Scientist: The surface this binder covers is a set of helices and loops, mixing hydrophobic and charged side chains, on a bacterial VapC family toxin from a type II toxin-antitoxin system.

The target sequence is: MTHLFDTNAWIRAIERPEELTTAASSVIQTAGSAPFGLSAISIYEIGQKARKGKLTLSIPLERWFTIALRAGFVRVFPIDAEIAREANDLPGEFHGDPADRFIVATARKHNLTIITSDGLIRRYSGVTTLW

The starting minibinder, 85 residues long, is: MNLEEFMERMEEIIEELFEKSGGDEEEKEDILKMLKRMEKKNKRQQKVMAIILISYARSFFSEISEEDRKRLSKRLEEVKKRFLQ

This is the structural model for those sequences.
Amino acid sequence: MTHLFDTNAWIRAIERPEELTTAASSVIQTAGSAPFGLSAISIYEIGQKARKGKLTLSIPLERWFTIALRAGFVRVFPIDAEIAREANDLPGEFHGDPADRFIVATARKHNLTIITSDGLIRRYSGVTTLW
Amino acid sequence: MNLEEFMERMEEIIEELFEKSGGDEEEKEDILKMLKRMEKKNKRQQKVMAIILISYARSFFSEISEEDRKRLSKRLEEVKKRFLQ
């Protein structure tokens, strides 16, 4: 495992692959059987966006999760005590919201490149990103 | 393999996986809708969707007999090779 999706990149891969860059698409096509990391916070973010009417999916949310998580395409990382502490203690300057901090902390712990279009994450020197 | 052949072969595999696993009919209909959406995508997008759908199909292998798993896995890998190469 070498890459971790942020929340929006994961949605794009499943729902709107036309919104992926060539680089992100290439990583997905060449991954073989290796899964991508996903933070448990991304599952929370999708649920929140759906409840607020801020997310359009091709199928109902419950079935979307069933399909998206069953695919063996991603491995979900929990937010354990270490990740929760590290999200507050990230080195350098990172001004992302709490969800971004959990995603970055997870990627750092597991030495993963984050697939993300988020400018704050991409500008953060404490993690490698791809888009 | 062209897109039409890929979609037909994948639909057959998905139908059998749901039959052998006793999977939910509504879930099957939703995944078949996602497969159908490939018709509206370009070749790069189709390859991304194919990888996700193939990975989804593999997730059923722990829910079916070893005999069915070996047979369906062989069929799935053939479809993967012929479409993604």

Colleague: Every structure and every effect on binding we discuss is computed rather than measured. The mutations are all in the binder, each made on the working design, meaning the best so far.

Scientist: Should I expect K47R with Y56E to leave binding intact, or change it?

Colleague: Change it, much for the worse, the prediction says. In the binder's third helix, K47 lies against target Q29, while Y56 rests on target I67, R70 and A71 and shares a backbone hydrogen bond with that alanine. The mutant cannot be placed reliably. Glutamate may be a poor substitute for a ring on this partly hydrophobic patch. The starting design stays.

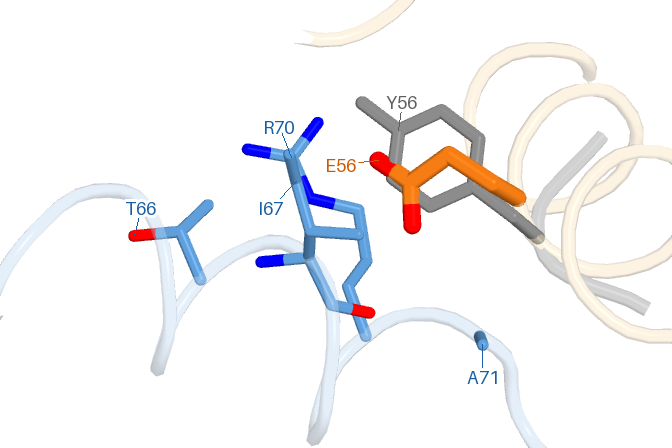
Binder mutation Y56E, with the old side chain gray, the new one orange, and target T66, I67, R70 and A71 blue. Throughout, dashed lines are the polar contacts of just the one model drawn; the discussion ignores those that don't recur across predictions.

Scientist: Say what Y56F with E63D does to the interaction.

Colleague: It loosens the predicted interaction. Phenylalanine keeps the contacts with target I67 and A71 but leaves target R70. The shorter D63 preserves the salt bridge to that arginine, and binder S59 gains contact with target A71. The tyrosine hydroxyl or the glutamate's reach may matter, and both stay.

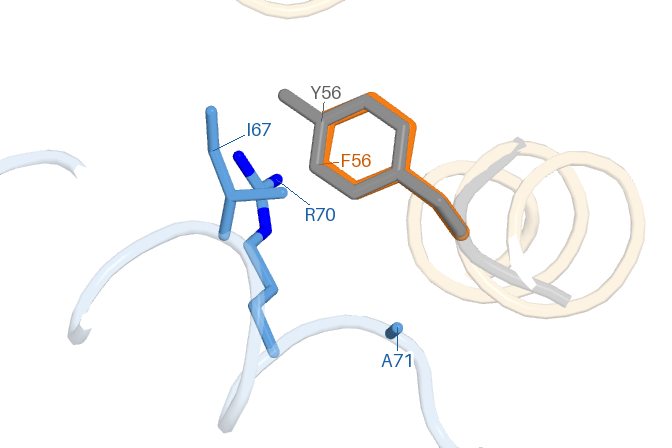
Binder mutation Y56F beside target I67, R70 and A71.

Scientist: Is a design with V48I and Y56E likely to gain or lose affinity?

Colleague: It is predicted to lose a great deal. Binder V48 nestles among target P17, L20, S25 and I28, where a larger side chain might crowd. But no dependable pose emerges, and Y56E could account for the loss by itself, so this says little about isoleucine.

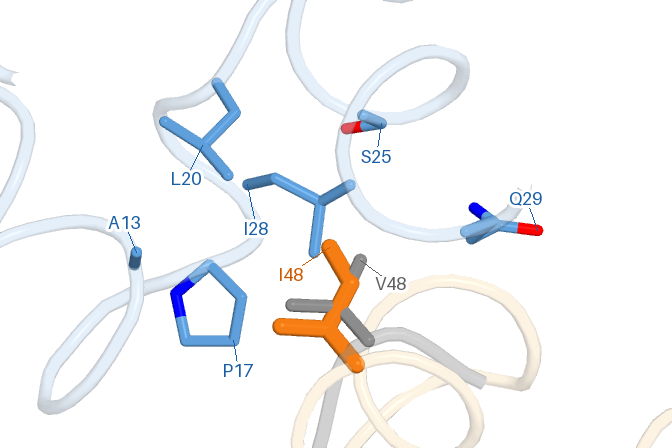
Binder mutation V48I among target P17, L20, S25 and I28.

Scientist: After R44F and I51F, does the binder bind more or less avidly?

Colleague: Far less avidly, by the prediction. Binder R44 hydrogen-bonds to target S25 and the backbone of target L20, while I51 leans on target I28 and Q29. Phenylalanine cannot supply arginine's hydrogen bonds and may be too bulky at 51, though the mutant's placement is too uncertain to tell.

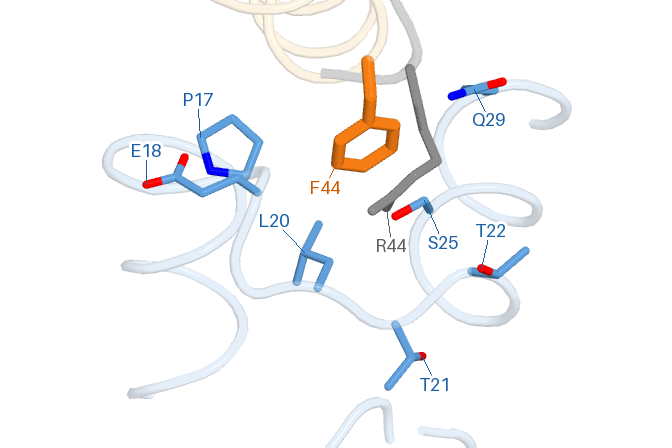
Binder mutation R44F near target P17, L20, T22 and S25.

Scientist: Would S55D with S59Q change binding?

Colleague: Yes, it is expected to be much worse. Binder S55 and S59 hydrogen-bond to the target backbone at A71 and R70, respectively, and S55 also touches target F73. Both bonds vanish: D55 only grazes the target loop, while Q59 lies against target R70 and A71. Small hydroxyl side chains may suit this close approach. We remain with the starting design.

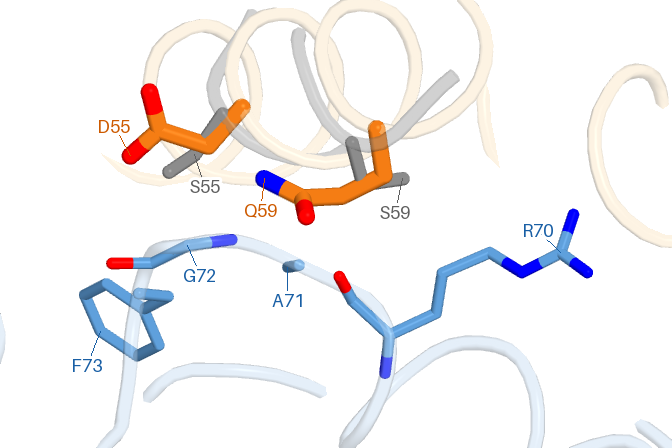
Binder mutations S55D and S59Q beside target R70, A71, G72 and F73.

Scientist: What do K33F and Q45D do to the interaction?

Colleague: They tighten it in the prediction, and this becomes the working design. K33, in the binder's second helix, has no lasting contact, whereas F33 settles on target S58 and I59. D45 keeps glutamine's contacts with target P17 and E18 and adds a hydrogen bond to that glutamate's backbone, despite their like charges. Binder E27 also shifts from target I67 to T66. The new hydrophobic contact, the hydrogen bond or both could explain the gain.

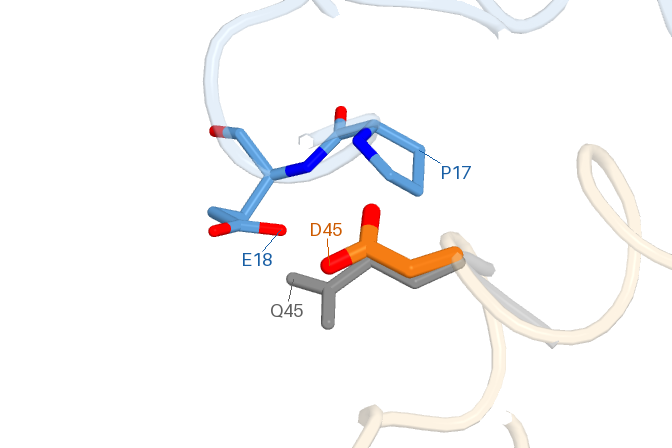
Binder mutation Q45D beside target P17 and E18.

Scientist: Assess whether adding R37K and E63Q is likely to gain or lose affinity.

Colleague: A loss is predicted. Lysine keeps R37's salt bridge to target E15 and its contact with target S58, but drops the hydrogen bond to the E15 backbone. Q63 offers target R70 a hydrogen bond in place of a salt bridge. Each mutation preserves only part of a polar interaction, which may be the cost.

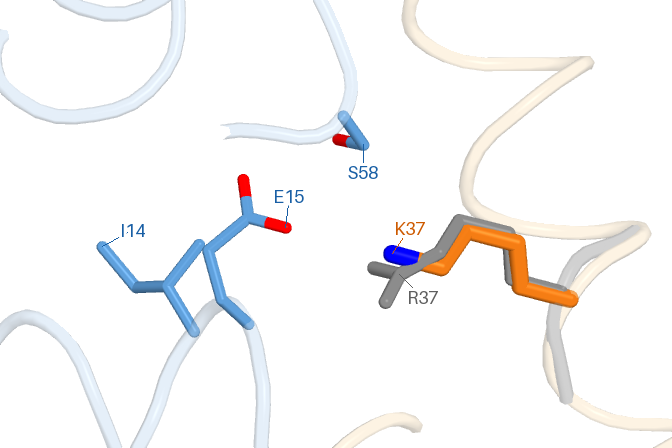
Binder mutation R37K near target I14, E15 and S58.

Scientist: With Y56R and F60K, is binding more or less avid?

Colleague: Much less avid, as modelled, with no trustworthy bound arrangement. Both original rings lie against target R70, and Y56 also covers target I67 and A71. Two positive charges there would plausibly repel the arginine while giving up aromatic packing.

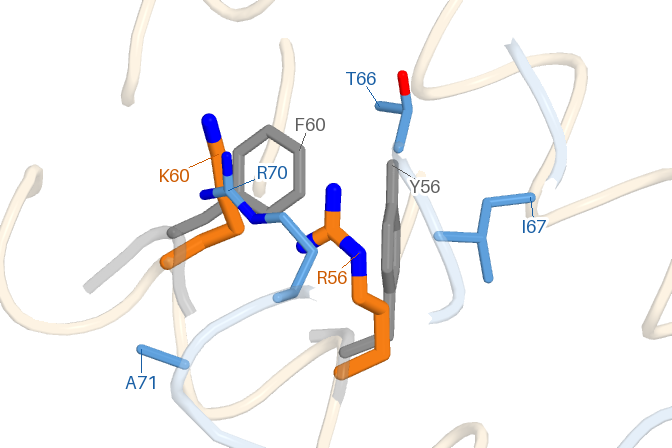
Binder mutations Y56R and F60K near target T66, I67, R70 and A71.

Scientist: Should I expect F33S with I52M to leave binding intact, or change it?

Colleague: Expect a large change for the worse. Serine hardly reaches target I59, where F33 covers both that residue and target S58. M52 still meets target A13, I14 and F73, as isoleucine does. Losing the ring is the more visible explanation, although flexible methionine may also fit less well.

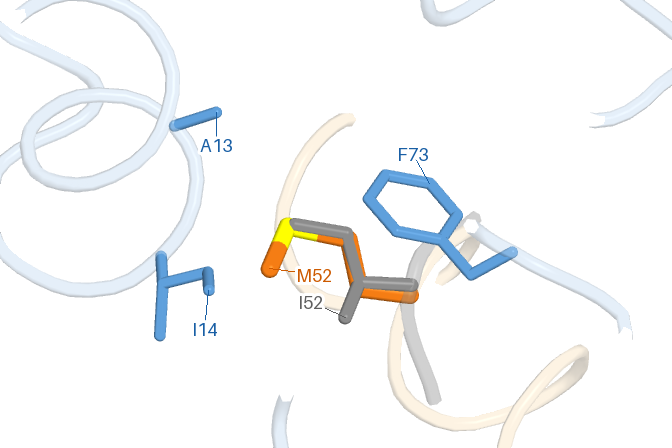
Binder mutation I52M among target A13, I14 and F73.

Scientist: Tell me what K47R with S55T does to the interaction.

Colleague: It loosens the modelled interaction. R47 stays against target Q29 and adds a hydrogen bond to it, and T55 keeps serine's contact with target F73. Those contacts don't explain the decline, though binder V48 loses touch with target L20, perhaps reflecting a small shift of the helix.

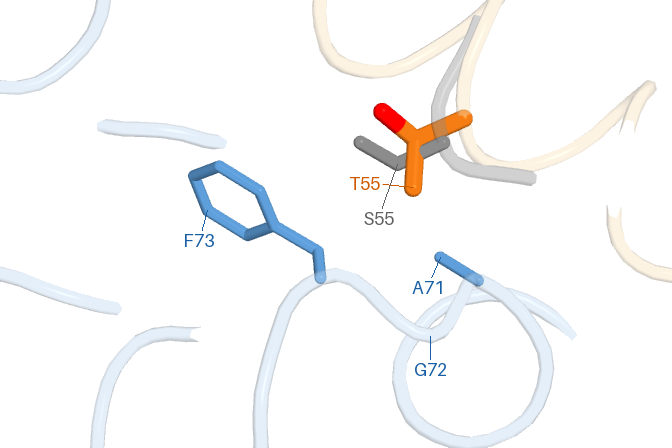
Binder mutation S55T beside target A71, G72 and F73.

Scientist: Is affinity likely to rise or fall with E27Q and Y56E?

Colleague: It is predicted to fall steeply. Binder E27 touches target T66 and forms a salt bridge with target R70, while glutamine only brushes them. E56 still reaches target I67 and R70 but loses A71, including the backbone hydrogen bond. Binder I31 also leaves target I67. Every design with Y56E so far fares badly, which casts suspicion on it, although it never appears alone.

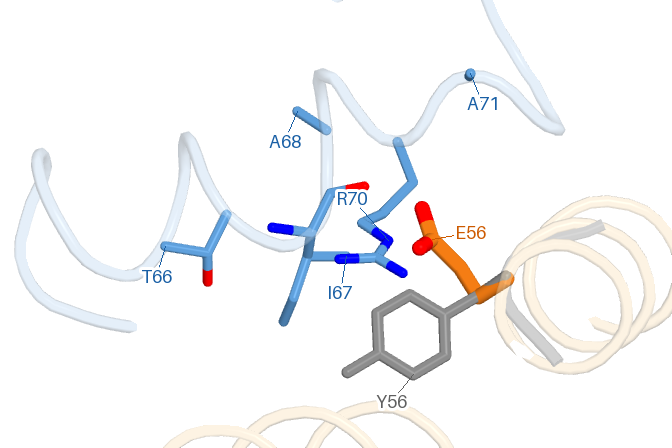
Binder mutation Y56E near target T66, I67, R70 and A71.

Scientist: After F33K and R44K, does the binder hold on more or less avidly?

Colleague: Far less avidly, the computation suggests. Restoring K33 gives up the contacts with target S58 and I59. K44 remains against target S25 but lacks the hydrogen bonds R44 now makes to target T22 and the L20 backbone. Arginine's branched tip can bridge several acceptors, which lysine may fail to imitate. Either loss could matter.

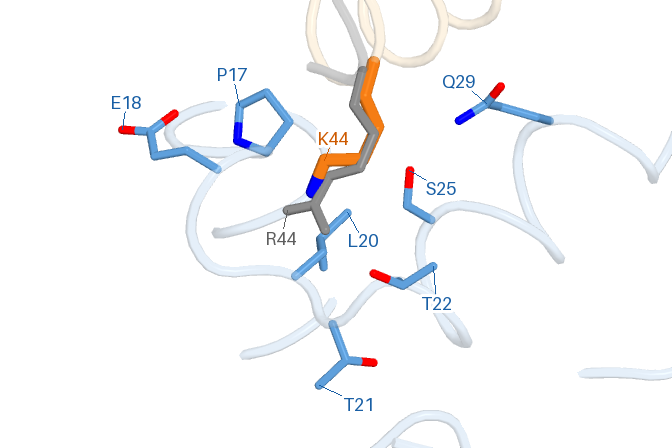
Binder mutation R44K near target P17, L20, T22 and S25.

Scientist: Do D30E and E63A leave binding as it is, or change it?

Colleague: They make predicted binding much worse. Binder D30 forms a salt bridge with target R63 and touches target I59 and I67. The longer E30 keeps the bridge and I59 but comes off I67. Alanine at binder position 63 abandons the salt bridge to target R70. That lost charge pair may contribute, as may altered seating of the second helix.

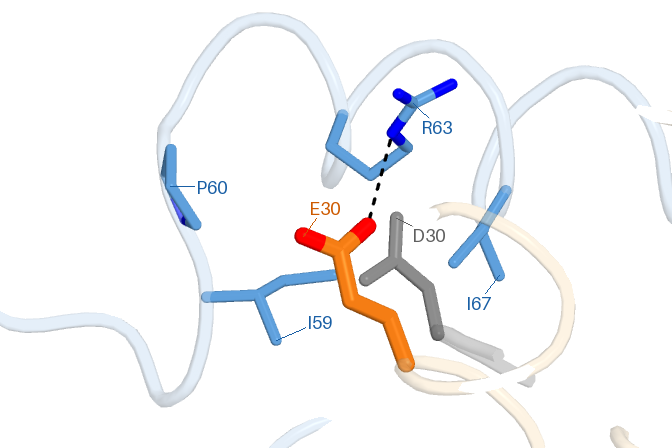
Binder mutation D30E beside target I59, P60, R63 and I67.

Scientist: Say what E27M with S55T does to the interaction.

Colleague: It is computed to loosen it. M27 keeps the contact with target T66 but cannot form glutamate's salt bridge to target R70. T55 touches target G72 as well as F73. The missing charge is a plausible cause, but both designs containing S55T decline, so its extra methyl group may also be unwelcome.

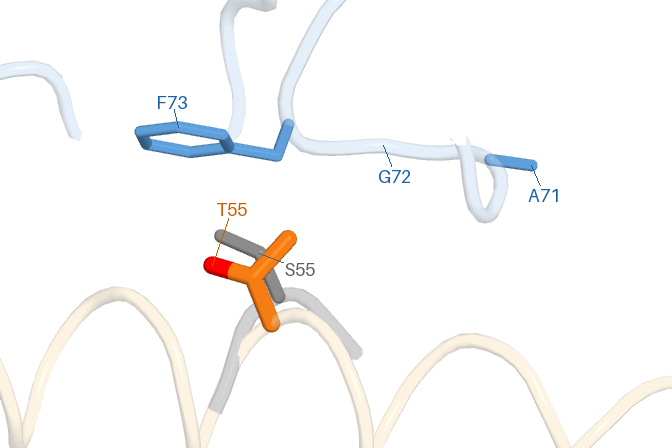
Binder mutation S55T near target A71, G72 and F73.

Scientist: Assess whether D30E with R58H is likely to gain or lose affinity.

Colleague: A large loss is expected. Binder position 58 makes no consistent target contact with either side chain. E30 again keeps the bridge to target R63 and leaves target I67. Meanwhile binder E27, F33 and V48 lose their contacts with target T66, I59 and L20, respectively. The longer acid may disturb the wider fit, though an indirect effect of R58H remains possible.

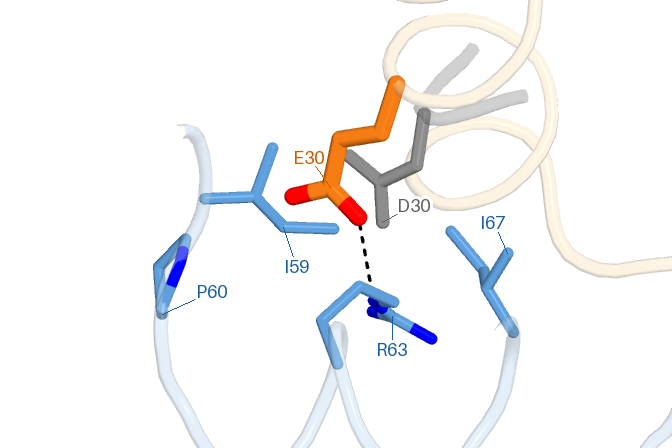
Binder mutation D30E near target I59, P60, R63 and I67.

Scientist: After K41M and Y56K, is binding more or less avid?

Colleague: Far less avid in the prediction, which finds no convincing pose. K41, in a binder loop, pairs with target E18, which neutral methionine cannot do. K56 would replace the ring on target I67 with a positive charge near target R70, probably a poor match. The working design still carries just K33F and Q45D.

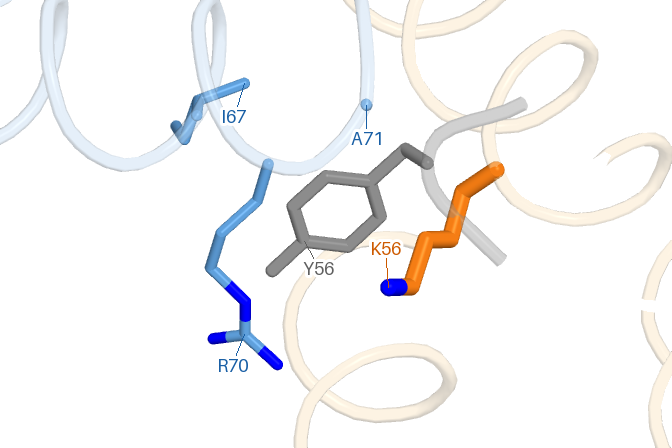
Binder mutation Y56K beside target I67, R70 and A71.

Scientist: Should I expect E26Q with I31A to leave binding intact, or change it?

Colleague: Change it for the better, the prediction says, so both are kept. Q26 stays against target R63 but gives up the salt bridge. A31 scarcely reaches target I67, on which I31 rests, and binder M34 loses that contact too. The contacts show only losses and don't explain the improvement.

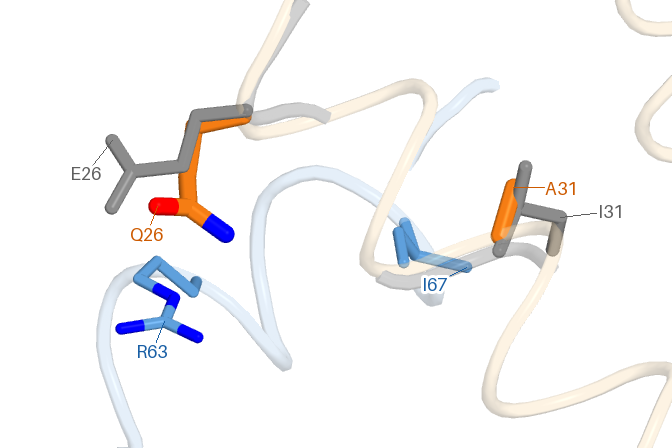
Binder mutations E26Q and I31A near target R63 and I67.

Scientist: Which design is best overall?

Colleague: The one carrying E26Q, I31A, K33F and Q45D. Its predicted binding is far better than the starting design's, and its interface is modelled with confidence.

Its sequence is: MNLEEFMERMEEIIEELFEKSGGDEQEKEDALFMLKRMEKKNKRDQKVMAIILISYARSFFSEISEEDRKRLSKRLEEVKKRFLQ

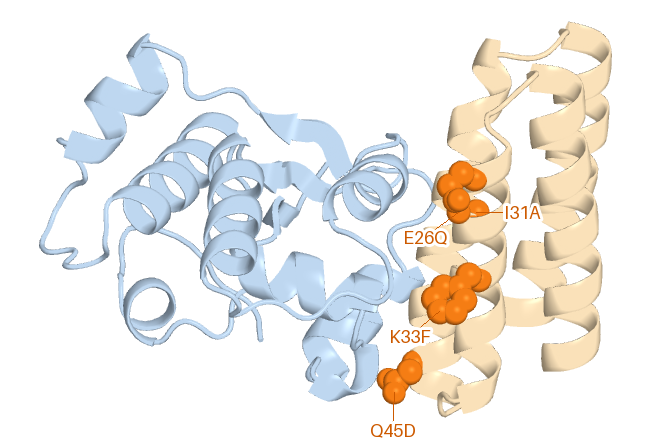
The whole final complex, with the target pale blue, the binder pale orange and the side chains that differ from the start as orange spheres.

Scientist: So what does this target want from a binder?

Colleague: The mutations come in pairs, so preferences at single positions are inferences. Along the binder's third helix, the predictions favor aliphatic V48, I51 and I52 over the target patch that includes I14, P17, I28 and F73. They favor small serines at 55 and 59 against the target loop, with Y56 on target I67 and R70 and F60 alongside. On the second helix, they favor an aromatic ring at 33 over target S58 and I59, and accept neutral Q26 together with small A31.

Around that packing, they favor polar side chains of particular charge and reach: binder E27 and E63 for target R70, the short D30 for target R63, R37 for target E15 and K41 for target E18, with binder R44 and D45 hydrogen-bonding to the target backbone.

Above all, the predictions argue against a charged residue at binder position 56. They also disfavor designs that enlarge the two serines, lengthen D30, remove the ring at 33, replace R37 or R44 with lysine, or neutralize the acids facing target R70.